# Side-chain swaps in a minibinder against a YhcH/YjgK/YiaL family protein

The binder covers a surface of strands and loops on its target, a YhcH/YjgK/YiaL family protein. Acidic side chains and arginines are scattered across this surface, with small hydrophobic patches between them. All structures here are models, and the effect of each swap on binding is assessed by computation, not measurement.

Target sequence: MIIGNIEHLDRIPYLPQKLKNAIEYVRDNVNANTPLGRYEIDENIFFMVSDNSTRLATDANPEYHRRYIDIQIVLNGAEGMAFSALPAHTEVIEDRLIQDDIAFVKTPSEETMFIAHANDFVIFYPGELHKPLCAINQQLAKIRKVVVKVDINCL

Starting binder, 78 residues: MDTERAVEFALEQFREETGDEDATAAVDPEQSGPLYWTILIDQPDDDRRYEVVVELLLSGELVIRSSYAGKPPRFRRR

Predicted starting complex, target first:
């Protein structure tokens, strides 16, 4: 996983070029007036502009993917993202990897919380456990975010 | 019962955000499970299909996990 800010990509040496290009595309083309929806950059890369509701971290299960890299970018508001440095390793609660490229697992005993502000991003590779949309200081909020999906096979 | 709650929840939020009172909603059973539902929303005058993902929290509450249009609309005719 890689943590960064869309305005400071030069701080991340050796960022895969397709990931860098996707982030730059969002930075340069998505703004407050961009309609919610799915947008395709090419046949291997798409992104979704959405409004989301946060929920208490204790009320949610973390997830992972098998095919797509997630680039999760906060556009407006602030989002707690819990994650583990280990691959997904706890009990699988729901496996929809074939159907939806997602599985939910029980929260591991140790989590790291990152507070993402506007223009912050996190890149989650396939197999990397993450719990997005966590409330900050137990305060529920609405946020706007972009999730970029990059097929791992196109890197 | 939770599926009916999820459909109504998604449709209510969609109507509130778009103002479209004629929208209809249905669950996509291929992209739904006990923790989340993919709700497909259709508008009578728009060939775009919207996808709303509803998540069931451990508390039993529902939240909109994500809300977005599906594929871009096709050009009309042919």
């Amino acid at each position: 996983m890689i943590i960064g800010n869309i305005e400071h990509l030069d701080r991340i040496p050796y960022l895969p070029q397709k990931l860098k290009n996707a982030i730059e595309y969002v930075r340069d083309n998505v703004n407050a007036n961009t309609p919610l929806g799915r947008y395709e950059i090419d046949e291997n890369i798409f992104f979704m502009v959405s409004d989301n509701s946060t929920r208490l971290a204790t009320d949610a299960n973390p997830e992972y993917h098998r095919r797509y890299i997630d680039i999760q970018i906060v556009l407006n508001g602030a989002e707690g993202m819990a994650f583990s440095a280990l691959p997904a390793h706890t009990e699988v609660i729901e496996d929809r990897l074939i159907q939806d490229d997602i599985a939910f697992v029980k929260t591991p005993s140790e989590e790291t919380m990152f507070i993402a502000h506007a223009n912050d991003f996190v890149i989650f590779y396939p197999g990397e456990l993450h719990k997005p949309l966590c409330a900050i200081n137990q305060q529920l909020a609405k946020i706007r975010k972009v999730v970029v999906k990059v097929d791992i096979n196109c890197l | 019962m939770d599926t009916e709650r999820a459909v109504e929840f998604a449709l209510e939020q969609f109507r509130e955000e778009t103002g479209d009172e004629d929208a209809t909603a249905a669950v996509d059973p291929e992209q739904s499970g006990p923790l989340y539902w993919t709700i497909l929303i259709d508008q009578p005058d728009d060939d775009r299909r919207y996808e709303v993902v509803v998540e069931l929290l451990l508390s039993g509450e529902l939240v909109i996990r994500s809300s977005y249009a599906g594929k871009p609309p096709r050009f009309r005719r042919r």

Each mutant is made from and compared with the reference, the best design so far, which is initially the starting binder.

## Y36L

Binder Tyr36, on the second strand, lies against target Glu94, Arg96, Ile102 and Phe104 and hydrogen bonds to Arg96 and Asp100. Leucine here is predicted to destabilize the complex. The mutant cannot be placed reliably on the target, perhaps because leucine has neither the broad ring nor the hydroxyl that serve this mixed patch.

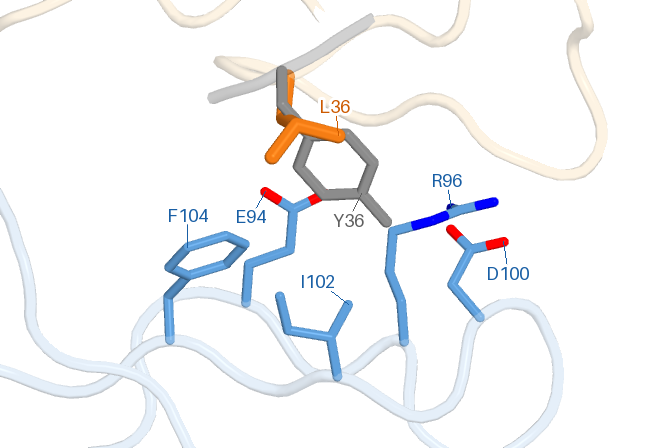
Y36L overlaid on the reference pose, with the old side chain gray, the new one orange, and target Glu94, Arg96, Asp100, Ile102 and Phe104 blue. Each close-up shows one of several predicted models, with close polar atoms joined by dashes; only those that persist from model to model count as bonds in the text.

## L35Q

Glutamine replaces binder Leu35, a loop residue that contacts target Ile93 and Phe104 and makes a backbone hydrogen bond to Glu94. The mutant is a far better predicted binder and becomes the reference. Gln35 only grazes target Asn61, Ile93 and Glu94, while binder Glu30 and Tyr36 lose their hydrogen bonds to the target. The contacts do not explain the gain, though a polar residue may suit this rim of the interface.

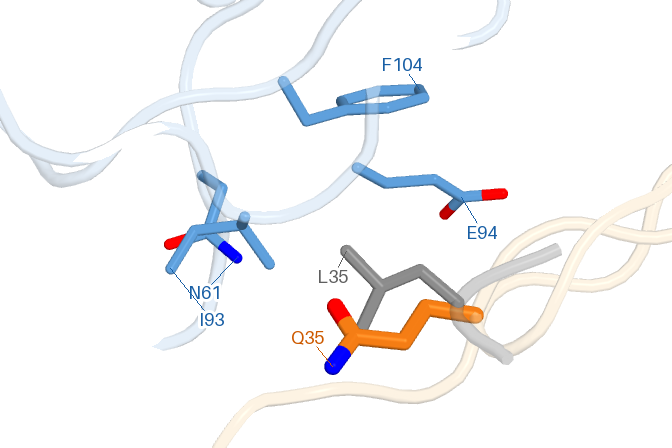
L35Q beside target Asn61, Ile93, Glu94 and Phe104.

## E55L

On the third strand, binder Glu55 forms a salt bridge with target Arg55. Swapping it for leucine is computed to be highly unfavorable. No dependable binding mode emerges, which suggests that the arginine needs a countercharge when the binder covers it.

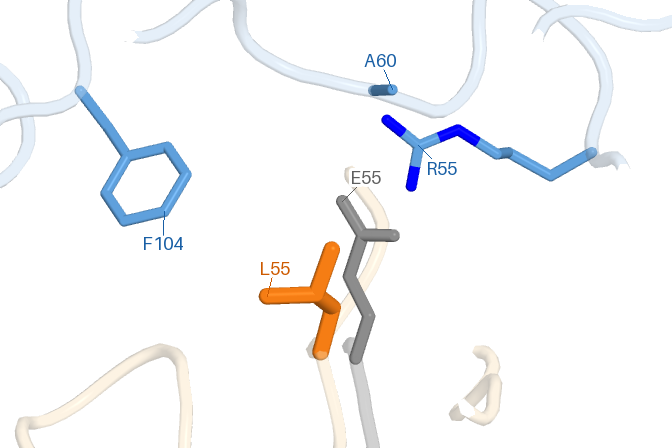
E55L with target Arg55, Ala60 and Phe104.

## R65A

Binder Arg65, on the fourth strand, pairs with target Glu63, rests against Leu133 and makes a backbone hydrogen bond to Asn52, but also sits near the like charge of Arg55. The alanine mutant greatly underperforms in silico, and its placement is uncertain. The salt bridge and packing probably outweigh any repulsion that truncation relieves.

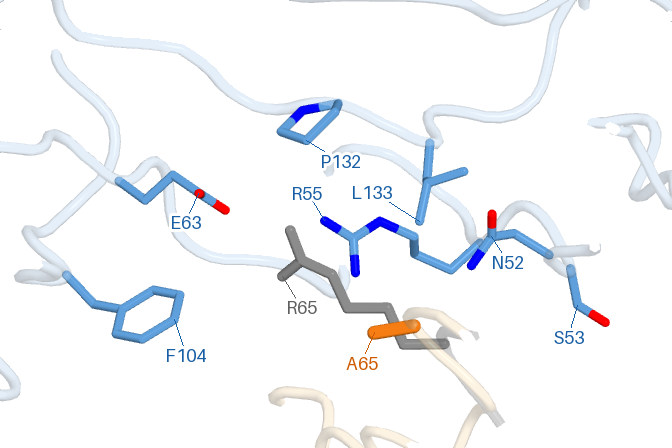
R65A among target Asn52, Arg55, Glu63 and Leu133.

## L57Y

Tyrosine replaces binder Leu57, which lies on the third strand against target Arg55 and Asp59. The swap is predicted to be very harmful. Modelling yields no trustworthy arrangement of the two chains, possibly because the ring is too large for the space that leucine fills.

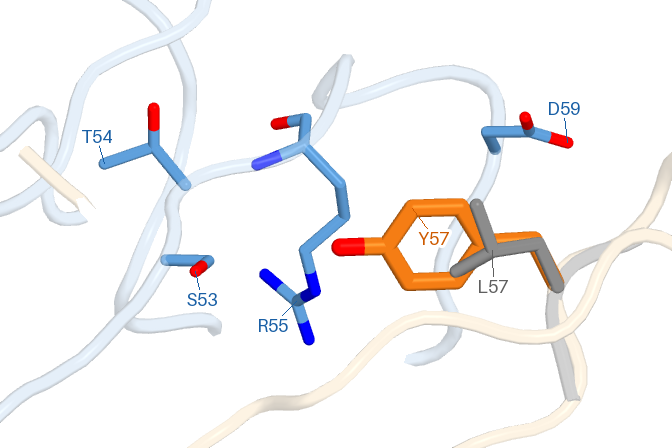
L57Y overlaid on the reference pose, near target Ser53, Thr54, Arg55 and Asp59.

## P34H

Binder Pro34 touches target Glu94 from a loop. With histidine in its place, the design is a much poorer predicted binder and has no well-defined position on the target. Proline restricts the backbone, so it may hold this loop in a shape that fits.

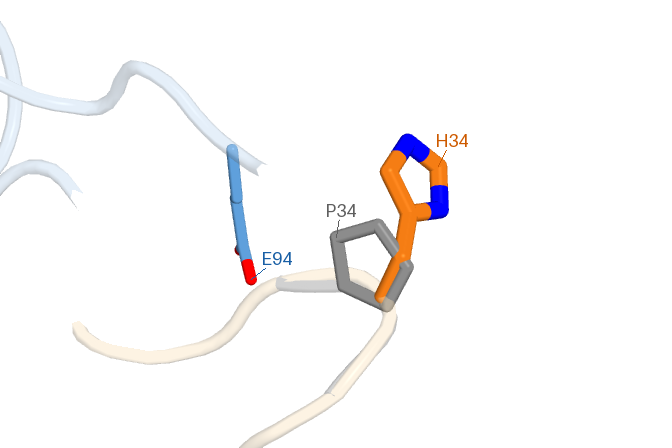
P34H overlaid on the reference pose, next to target Glu94.

## Q35R

Binder Gln35, in light contact with target Asn61, Ile93 and Glu94, becomes arginine. This mutant outperforms the reference in silico and takes its place. Arg35 touches the same residues just as lightly, but binder Pro29 and Glu30 gain backbone hydrogen bonds to target Arg96, and binder Tyr36 gains packing against Glu94. A positive charge near that glutamate may help settle the loop, although no salt bridge appears.

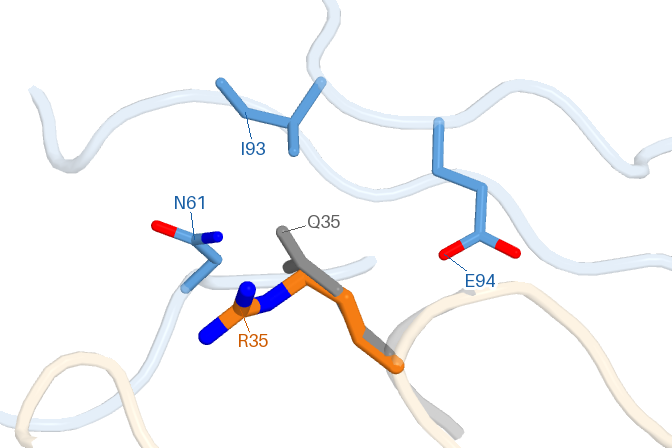
Q35R beside target Asn61, Ile93 and Glu94.

## L58K

Binder Leu58 sits in a loop, hydrogen bonding through its backbone to target Asp59 and leaning on Asp59 and Ala60. Lysine is computed to be unfavorable here. It keeps the Asp59 interactions but loses Ala60. Elsewhere, binder Pro29 and Gln31 lose contacts, while Arg35 and Tyr68 gain some. A flexible, charged chain probably covers the alanine's methyl group less well than leucine does.

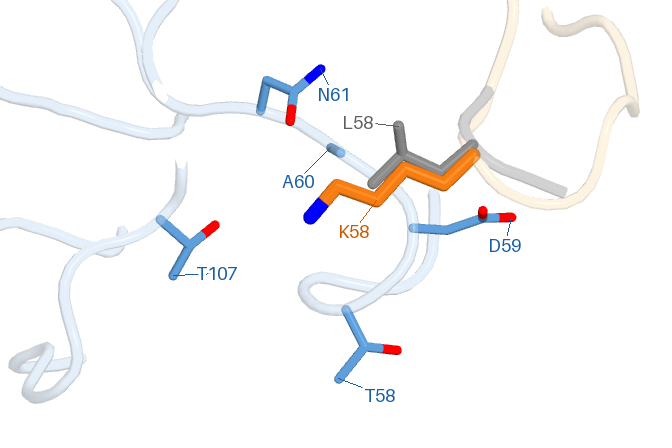
L58K with target Thr58, Asp59, Ala60 and Asn61.

## S67P

Proline replaces binder Ser67, a fourth-strand residue whose backbone hydrogen bonds to that of target Asp51. The swap is predicted to destabilize the complex severely. The binder shifts, Pro67 meets target Ser50, and the Asp51 bond disappears. Also lost are the backbone bond from binder Ile64 to target Ser53 and the salt bridge from binder Glu17 to target Lys142. Lacking an amide hydrogen, proline likely disrupts the strand pairing between the proteins.

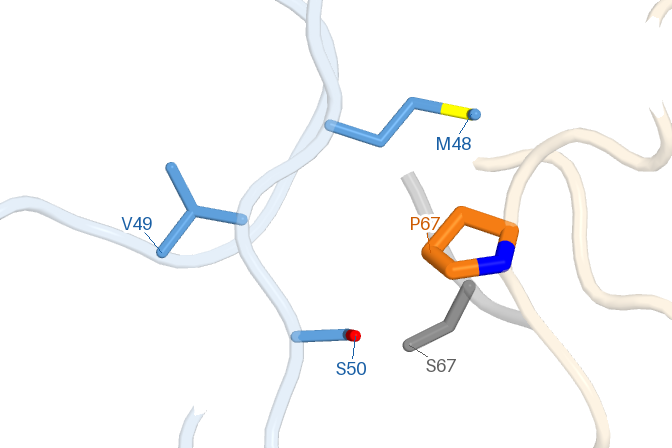
S67P with the earlier binder overlaid on the new pose, near target Met48, Val49 and Ser50.

## S59Y

Binder Ser59, in a loop, hydrogen bonds to target Asp59 through both backbone and side chain. The tyrosine mutant is a far poorer predicted binder, with no reliable docked position. Tyrosine also carries a hydroxyl, but presumably holds it too far out to reproduce serine's close grip.

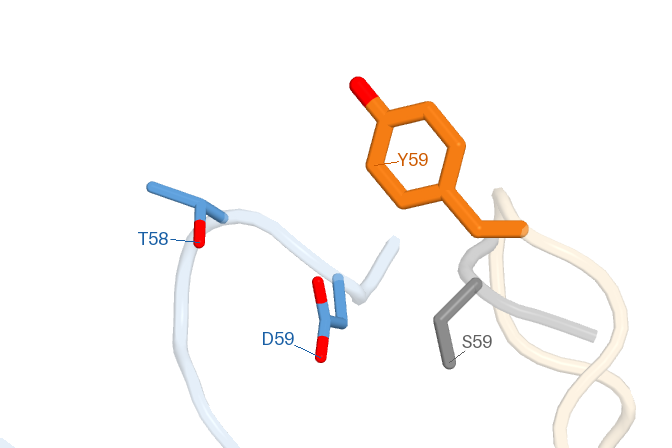
S59Y beside target Thr58 and Asp59.

## S32Q

Glutamine replaces binder Ser32, a loop residue whose backbone hydrogen bonds to target Arg96. The swap is predicted to be harmful. That bond survives, but the one from binder Pro29 to Arg96 does not, hinting that the longer side chain disturbs the loop around the arginine.

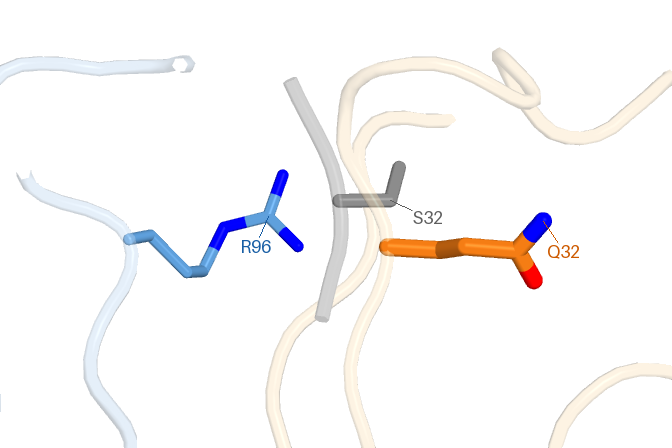
S32Q next to target Arg96.

## Y36F

In the current reference, binder Tyr36 contacts target Glu94, Arg96, Ile102 and Phe104 and hydrogen bonds to Arg96 and Asp100. Phenylalanine, which removes only the hydroxyl, underperforms in silico. The ring retains just its packing against Arg96 and Phe104. Binder Pro29 and Gln31 also lose contacts, although Pro73 gains one with target Arg38. Together with Y36L, this suggests that hydrophobic bulk alone is insufficient and that the hydroxyl helps anchor the ring.

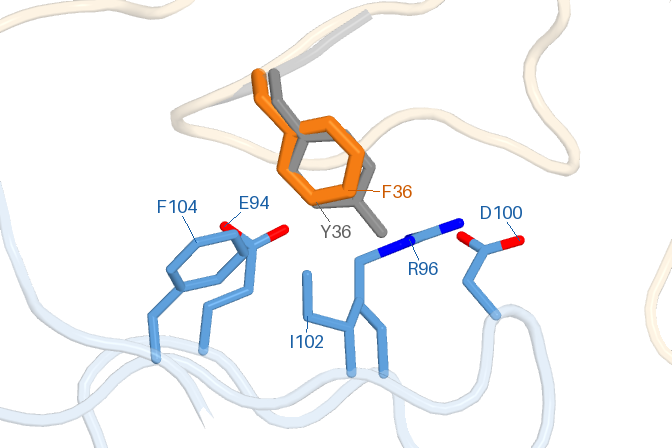
Y36F among target Glu94, Arg96, Asp100, Ile102 and Phe104.

## S66L

Binder Ser66, on the fourth strand, only brushes target Ser50, Asp51 and Asn52. A swap to leucine is computed to be strongly unfavorable. Leu66 makes equally faint contact, so local interactions offer no explanation. Farther away, binder Glu17 loses its salt bridge to target Lys142, and binder Pro29 and Glu30 lose their bonds to Arg96, so the added bulk may subtly alter how the binder sits.

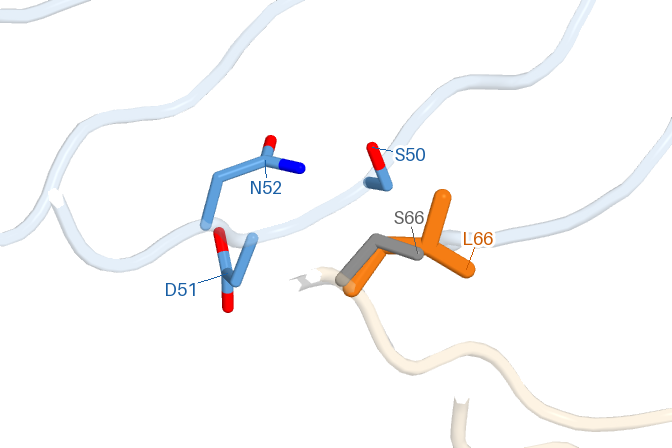
S66L alongside target Ser50, Asp51 and Asn52.

## L58P

Proline replaces binder Leu58, whose backbone bonds to target Asp59 and which also contacts Ala60. The mutant underperforms by a wide margin in silico, and no credible bound arrangement is found. Proline cannot donate a backbone hydrogen bond and may also bend the loop away from Asp59.

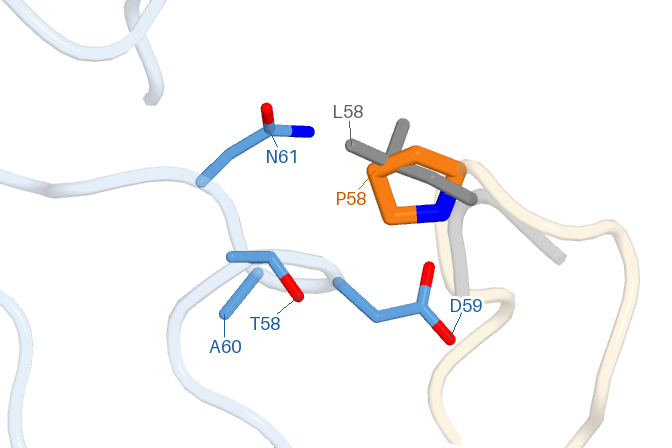
L58P near target Thr58, Asp59, Ala60 and Asn61.

## L58Y

Here binder Leu58, nestled against target Asp59 and Ala60, becomes tyrosine. This is predicted to destabilize the complex greatly. Tyr58 keeps its packing and backbone-to-backbone bond with Asp59 and reaches target Asn61, adding a hydrogen bond there. It loses Ala60 and the other bond to Asp59, for which the new contact apparently does not compensate.

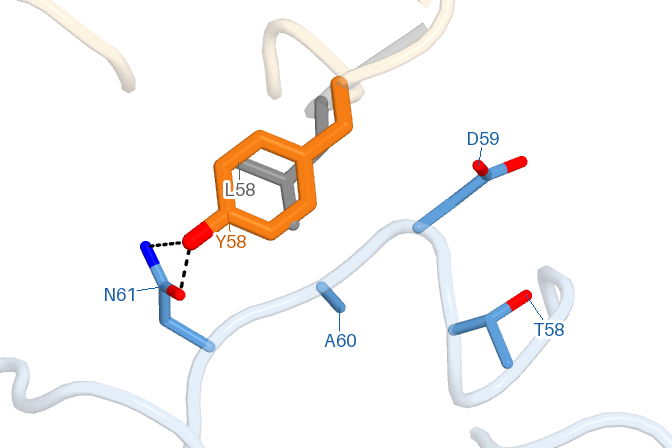
L58Y with target Thr58, Asp59, Ala60 and Asn61.

## L58R

Arginine takes the place of binder Leu58 against target Asp59 and Ala60. The result is a much poorer predicted binder. Arg58 preserves the Asp59 interactions, touches target Asn61 and hydrogen bonds to the backbone of Thr58, but the Ala60 contact and binder Pro29's bond to Arg96 are gone. As with tyrosine, extra polar contacts seem a poor exchange for compact nonpolar packing.

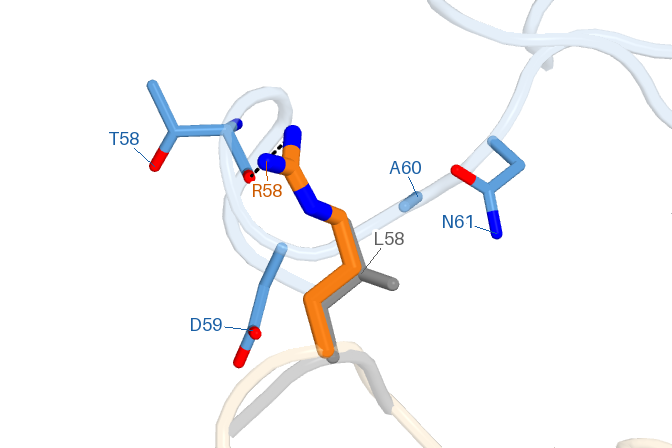
L58R beside target Thr58, Asp59, Ala60 and Asn61.

## L58V

Valine shortens the side chain of binder Leu58 where it meets target Asp59 and Ala60. The swap is predicted to be roughly neutral, and the reference keeps leucine. Val58 retains all of leucine's contacts, including Ala60, which may be why it is tolerated. Elsewhere, binder Gln31 trades packing against target Asp100 for a hydrogen bond to Arg38, and binder Pro29 and Glu30 lose their bonds to Arg96. Losing those two bonds therefore need not be costly in itself.

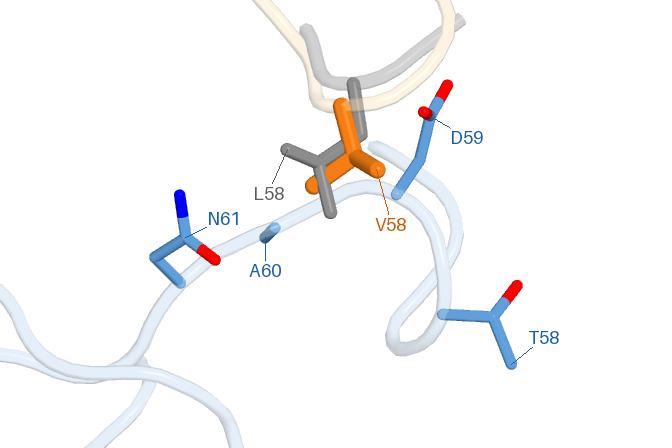
L58V near target Thr58, Asp59, Ala60 and Asn61.

## The resulting design

The best design is the Q35R mutant, which differs from the start only by L35R, reached through glutamine. It is a far better predicted binder than the starting design, although its interface is modelled with only moderate confidence.

Final sequence: MDTERAVEFALEQFREETGDEDATAAVDPEQSGPRYWTILIDQPDDDRRYEVVVELLLSGELVIRSSYAGKPPRFRRR

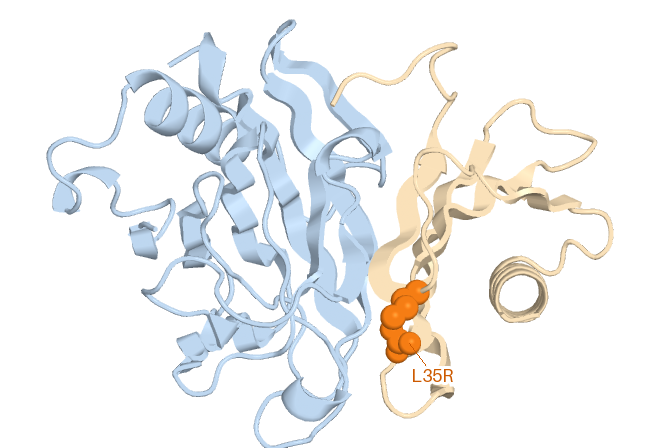
The whole final complex, with the target pale blue, the binder pale orange and the L35R side chain as orange spheres.

## What this target wants from a binder

The predictions favor an interface held in three regions. In the first, binder Tyr36 supplies a ring for the patch around target Phe104 and a hydroxyl for Arg96 and Asp100. The preceding binder loop fares best with Ser32, Pro34 and a polar residue at position 35, where arginine surpasses glutamine and both surpass leucine.

Around target Arg55 and Asp59, the models prefer an acidic Glu55 on the binder, leucine over tyrosine at 57, a branched aliphatic leucine or valine at 58, and a small hydrogen-bonding serine at 59. Along the target strand bearing Asp51 and Ser53, they favor backbone pairing through binder Ile64 and Ser67, a small residue at 66, and Arg65 reaching to target Glu63.

The predictions argue against removing the charges at binder positions 55 and 65, placing proline at 58 or 67, enlarging the serines at 32, 59 and 66, and putting long basic or aromatic side chains at 58.